The target is a fimbrial protein from Enterobacterales.

Target sequence: MMKTVLKATLITALITGPVLAADGNGKVQLSDLHFATAANGLQQIEGTGTNVSGGPVKTVIVKFNLLQNGAVIGNTAAMAENLEPGQQWKLQAPYDSITNKPDSFKVTELTVFNN

Starting nanobody, numbered sequentially along the chain: EVQLLESGGGLVQAGDSLRLSCAASGRTFRFYTMGWFRQAPGKEREFVAAISGFSGRTYYADSVKGRFTISRDNAKNTVYLQMNSLKPEDTAIYYCAAAFGSLGPLVSLEKNYDYWGQGTQVTVSS

Folding the sequences together gives this model.
């Protein structure tokens, strides 16, 4: 069985909105993306992902650019695995806050693997 | 869902060098911070070195700075620990560990790593 890599066209990323219109070819929806402090003390991008594909999803990778005054100063990513149809997960994308002091972010990639 | 397998341990004499390897499974390796920890007999496991998957930034315990070098090859899903000028106090089981994303300064805290190898023994005789 050939492993299927499905890459989504990124439509729009908004730094201030609770809802981000990221389209994983209609498979994954991201919402409520914002900066937060993780339980371990790291700064992160946090939000909610939802498997809206109608079937199981093996892996989701979400990549972000970190921005300061409109300039890219770094990047980070979040991952989820083994999502049942309709399942939500807490998205967490920690970044090195000593070297990165972003004031905003943009989603740059949303990749969904079915297997 | 990352499996880790260390190799390259052995018995050497003080002043010798060894290179440890940690092979990782999966297609997401490049997003992981990789760390090396070690545990000597009768002691708690301690941090040795780490390397970030995004920035490539490296971190070292003070006891190994200048003697050990961590590196990674994302094409081979492998992280390395080059250990030079080995001392008897470097004798330990060395463990590879992985955590998704960036840990920044928290790379030294073993509780932040989700996946661990089974370890490889390094013994340095005087």
């Amino acid at each position: 069985m050939m492993k299927t890599v499905l890459k989504a066209t990124l439509i729009t990323a908004l730094i201030t909105g609770p809802v981000l219109a990221a389209d994983g070819n209609g498979k994954v929806q991201l919402s409520d993306l914002h900066f937060a402090t993780a339980a371990n003390g790291l700064q992160q991008i946090e939000g909610t992902g939802t498997n809206v594909s109608g079937g199981p999803v093996k892996t989701v990778i979400v990549k972000f650019n970190l921005l300061q005054n409109g300039a890219v100063i770094g990047n980070t990513a979040a991952m989820a695995e083994n999502l049942e149809p309709g399942q939500q997960w807490k998205l967490q994308a920690p970044y090195d806050s000593i070297t990165n002091k972003p004031d905003s972010f943009k989603v740059t990639e949303l990749t969904v693997f079915n297997n | 869902e990352v499996q880790l397998l260390e190799s390259g341990g052995g018995l050497v004499q003080a002043g010798d060098s060894l290179r440890l390897s940690c092979a990782a499974s999966g297609r997401t390796f490049r997003f992981y911070t990789m760390g090396w920890f070690r545990q000597a007999p009768g002691k708690e496991r301690e941090f040795v070195a780490a390397i970030s998957g995004f920035s490539g930034r490296t971190y070292y315990a003070d006891s190994v700075k200048g003697r050990f070098t961590i590196s990674r090859d994302n094409a081979k899903n492998t992280v390395y620990l080059q250990m030079n000028s080995l001392k008897p106090e470097d004798t330990a089981i060395y463990y590879c560990a992985a955590a998704f994303g960036s840990l920044g300064p928290l790379v030294s805290l073993e509780k932040n790593y989700d996946y661990w190898g089974q370890g490889t023994q390094v013994t340095v005789s005087s």

Every structure and outcome here is a computed prediction, and nothing has been measured in the lab.

With F31->R and F54->W in place, the binder is predicted to fall far short of the starting design, which is the first baseline. In CDR1, F31 lies against target I61, K63 and A77, while F54 in CDR2 covers target T76 and A77. The candidate has no reliable docking position. An arginine may be repelled by K63 and a tryptophan may be too bulky, but the two effects cannot be separated.

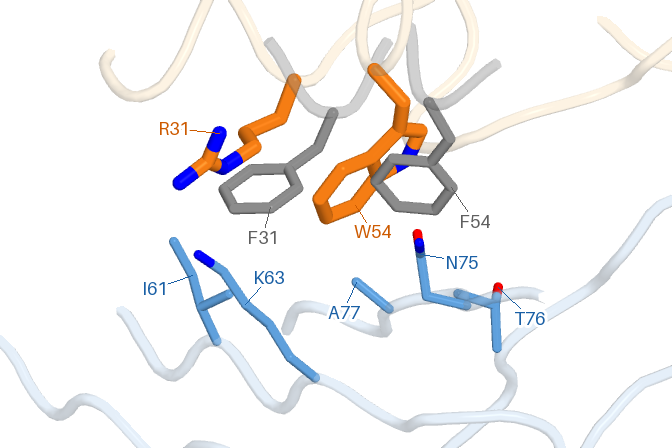
F31->R and F54->W near target I61, K63, T76 and A77, with old side chains in gray, new ones in orange and target residues in blue. Here and below, any dashes link polar atoms that lie close in one sampled model; the discussion ignores those that don't recur across predictions.

In the F31->Y, R57->D candidate, predicted recognition of the target is about equal to the baseline's. Tyrosine keeps the ring against target I61 and K63 but no longer reaches A77. In CDR2, aspartate gives up R57's salt bridge to target D96, and binder S102 loses its hydrogen bond to that residue's backbone. The salt bridge therefore seems dispensable here. Neither mutation is kept.

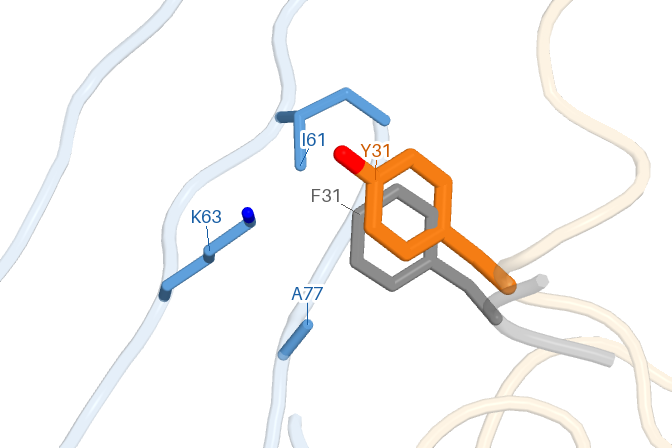
F31->Y beside target I61, K63 and A77.

Against the target, the form with P105->I and L106->G in CDR3 is predicted to perform far worse than the baseline. Isoleucine preserves the proline's contact with target I98, but glycine only grazes target L42, where leucine rested against both N40 and L42. A new hydrogen bond from binder Y59 to target D96 does not compensate. Lost hydrophobic packing and a floppier loop are both plausible causes.

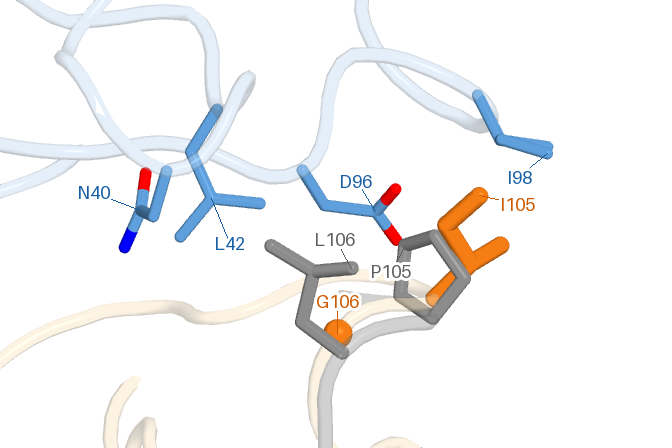
P105->I and L106->G with target N40, L42, D96 and I98.

The candidate carrying F100->H and S102->E, both in CDR3, shows much poorer predicted binding. F100 spans target A77, A78 and M79, whereas the smaller, more polar histidine holds only M79. Glutamate trades the serine's packing against target Y95 for a backbone hydrogen bond with target T76, and still bonds to the D96 backbone. Elsewhere, new contacts form around CDR1 and F54, but the R57 salt bridge goes. The pair is dropped.

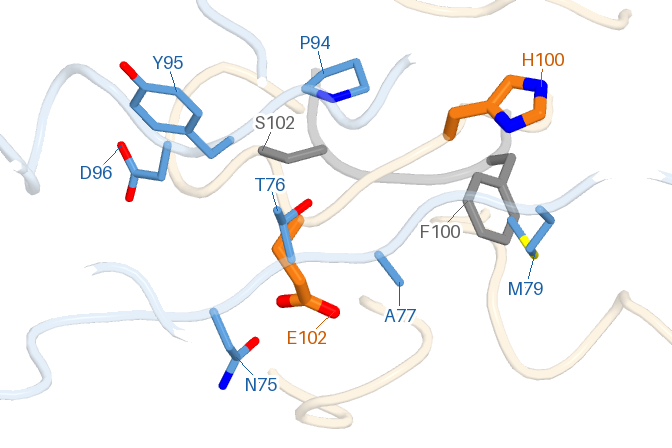
F100->H and S102->E among target T76, A77, M79, Y95 and D96.

What is modeled next is L103->D in CDR3, and it appears to impair binding. The leucine only brushes target N40 and L42. The aspartate sits loosely by target N75 and D96, and the whole binder shifts. Binder R30 gains a salt bridge to target E109, but T28, R57 and S102 lose their holds on target M79, D96 and Y95, respectively. An acid near D96 may be unwelcome, or the leucine may help shape the loop.

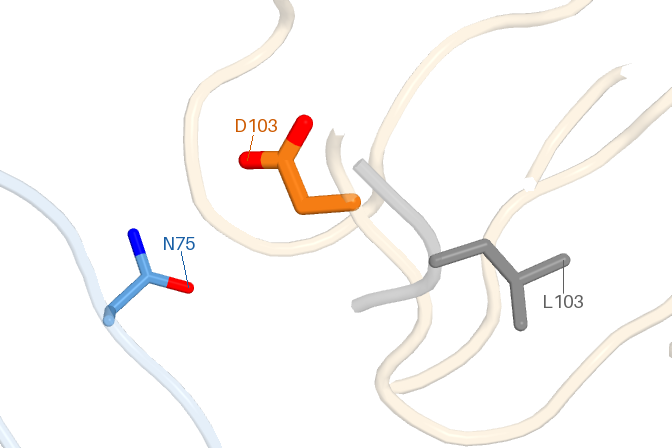
L103->D near target N75, with the old binder laid onto the new pose.

With G104->K and L106->R in CDR3, the binder is expected to underperform the baseline. Lysine, like the glycine before it, hardly meets target D96, so the opposite charges yield no salt bridge. Arginine replaces the leucine's packing against target N40 and L42 with a glancing touch on L42. The binder shifts, with much the same gains and losses as for L103->D, suggesting that this stretch of loop helps set its orientation.

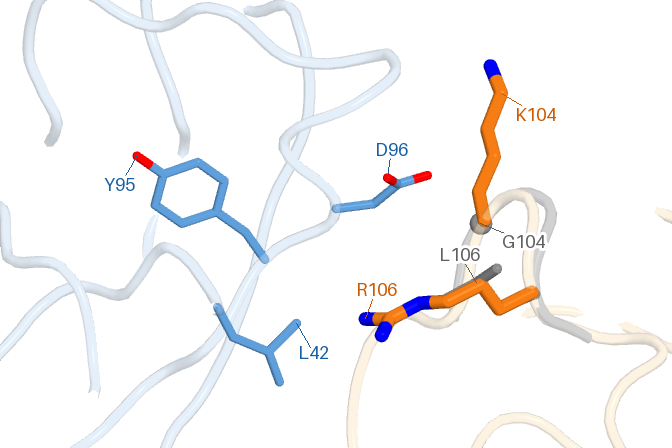
G104->K and L106->R near target L42, Y95 and D96, with the old binder laid onto the new pose.

In the F31->I, P105->M candidate, modeled recognition is far poorer than in the baseline. The original residues meet the target's I61, K63 and A77 patch and its I98, respectively, and without them no dependable complex emerges. Both replacements are hydrophobic, so the trouble may lie in isoleucine's branching near the backbone or in losing proline's rigidity.

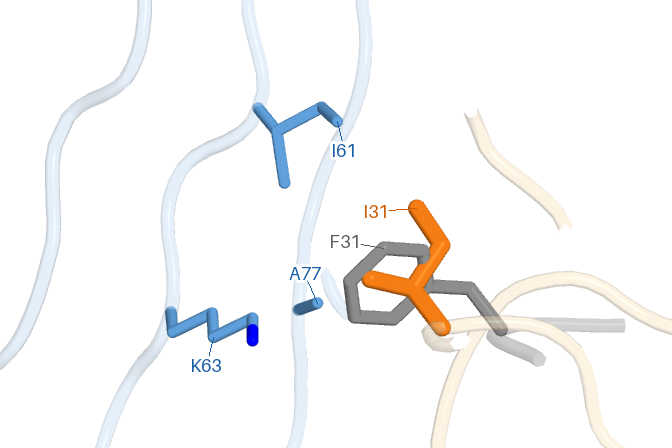
F31->I beside target I61, K63 and A77.

The form with Y32->P in CDR1 and L103->V in CDR3 is predicted to perform far worse than the baseline. Y32 only skims target M79, and L103 skims target N40 and L42, yet the candidate cannot be placed with confidence. Such light contacts do not explain the result, though proline may distort CDR1.

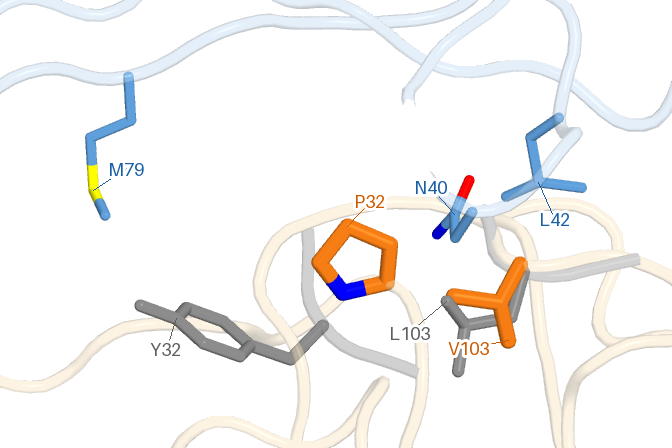
Y32->P and L103->V near target N40, L42 and M79, with the variant laid onto the earlier design's pose.

The Y115->W candidate shows essentially unchanged predicted binding. This CDR3 tyrosine lies at the rim, just reaching target E81, and tryptophan finds no lasting contact. A larger ring seems to offer nothing here, and the starting design remains the baseline.

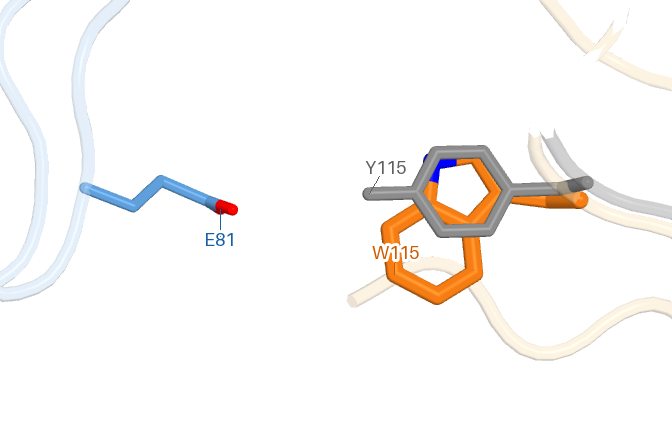
Y115->W near target E81.

Modeled alone, S102->E appears to enhance binding. Serine touches target Y95 and hydrogen-bonds to the D96 backbone, while the longer glutamate lies along both P94 and Y95, although its charge comes close to D96. Binder S55 gains a hydrogen bond to D96 and R57 settles against target I98, as T28 leaves target M79 and P105 leaves I98. The added contacts presumably outweigh the repulsion. This also points to F100->H as the likely liability in the earlier pairing. S102->E enters the baseline.

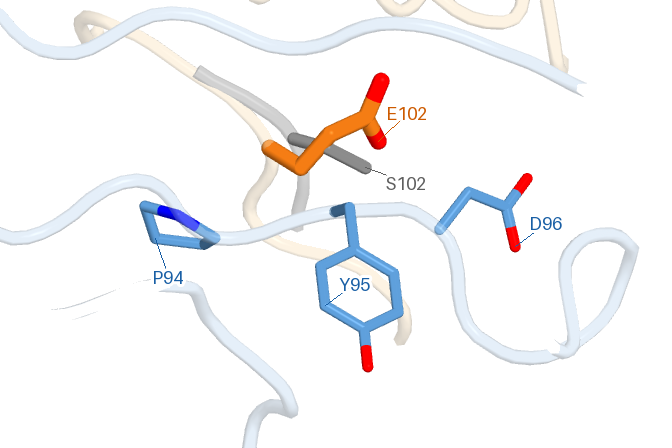
S102->E beside target P94, Y95 and D96.

With F31->Q and P105->W added, the binder is predicted to fall far below the new baseline. No trustworthy arrangement is found. Glutamine puts a polar group where F31 covers target I61, K63 and A77, and tryptophan replaces a compact proline that now only brushes target L42. Either could be responsible.

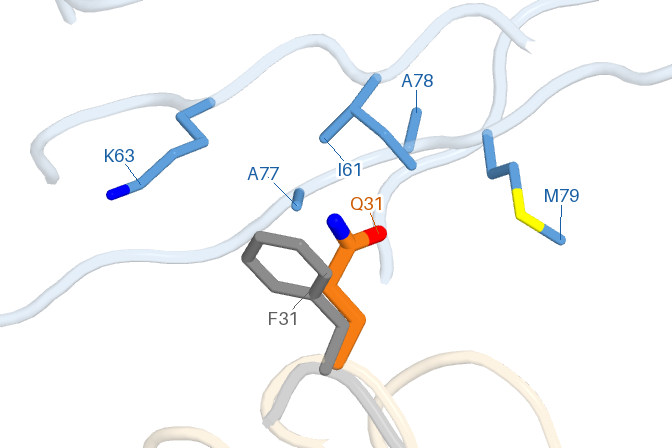
F31->Q near target I61, K63, A77 and M79, with the variant laid onto the earlier design's pose.

In the Y32->S, R57->H candidate, predicted recognition is far poorer than in the baseline. Serine loses the tyrosine's faint contact with target M79, and histidine loses the arginine's packing against target I98. Binder S55 also gives up its hydrogen bond to target D96, and F100 draws away from target I61. Since R57->D was tolerated earlier, suspicion falls on the loss of Y32, which may brace the loops, though the baseline has changed since then.

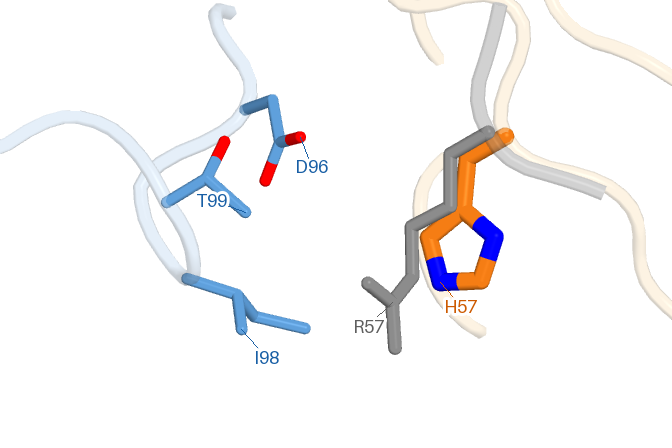
R57->H near target D96, I98 and T99.

Against the target, the form with E102->Y and Y115->N is predicted to perform better than the baseline. Tyrosine removes the like-charge pairing, lies against target L42, P94, Y95 and D96, and hydrogen-bonds to D96. The binder's new N115 makes no stable contact, giving up only a slight touch on target E81. S55 and R57 lose their respective contacts with target D96 and I98. The contacts suggest Y102 as the source of the gain, but it is not tested alone. Both mutations join the baseline.

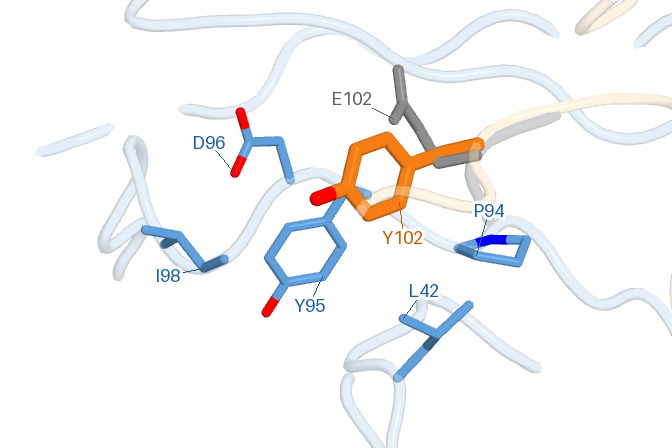
E102->Y among target L42, P94, Y95, D96 and I98.

The F100->I, L106->T candidate shows much poorer predicted binding. F100 at this stage covers target I61, A77, A78 and M79, and isoleucine retains only M79, just as histidine did. Threonine loses the leucine's hold on target N40 and L42. Both hydrophobic patches are left largely uncovered, which probably accounts for the drop.

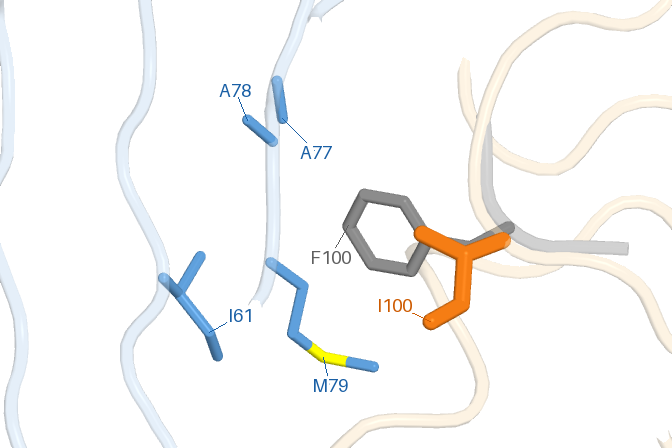
F100->I near target I61, A77, A78 and M79.

What is modeled here is F31->L with T33->S in CDR1, and it appears to enhance binding. Leucine touches target I61, K63 and A77 more lightly than phenylalanine does, and neither residue at position 33 steadily meets the target. Binder S55 regains contact with target D96, while Y102 leaves target L42. These contacts do not explain the gain, and neither mutation can be credited alone. Both are kept.

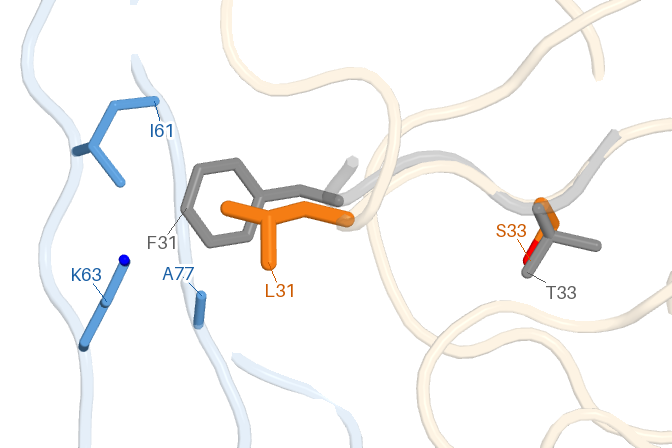
F31->L and T33->S, shown with target I61, K63 and A77.

This candidate is the best overall, with a confidently modeled interface and much better predicted binding than the start. It carries F31->L, T33->S, S102->Y and Y115->N.

Final sequence: EVQLLESGGGLVQAGDSLRLSCAASGRTFRLYSMGWFRQAPGKEREFVAAISGFSGRTYYADSVKGRFTISRDNAKNTVYLQMNSLKPEDTAIYYCAAAFGYLGPLVSLEKNYDNWGQGTQVTVSS

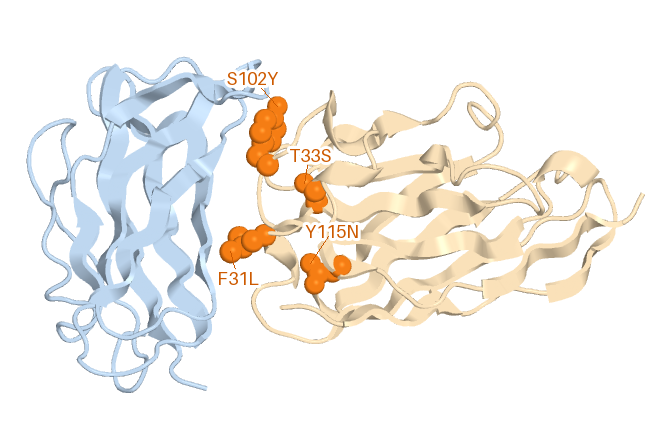
The final complex, with the target in pale blue, the binder in pale orange and side chains that differ from the start as orange spheres.

The predictions favor a binder that covers the target's A77 to M79 strand with a phenylalanine at position 100, its N40 and L42 with a leucine at 106, and its P94 to D96 stretch with a long side chain at 102. The best design uses tyrosine there, which can both pack and hydrogen-bond to D96. Around this core, binder F54 covers target N75 to A77, T28 meets I61, and R27 engages target F113 and N115. Binder R57 pairs with target D96, although that salt bridge appears optional. Position 31 accommodates phenylalanine, tyrosine or leucine, and 115 seems permissive.

The predictions disfavor an acid at binder position 103. On the weaker evidence of paired mutations, they also argue against shrinking F100, replacing L106 with glycine or a polar residue, altering Y32 or P105, and putting arginine, glutamine or isoleucine at 31. Even residues that scarcely reach the target deserve caution, since they may hold the loops in position.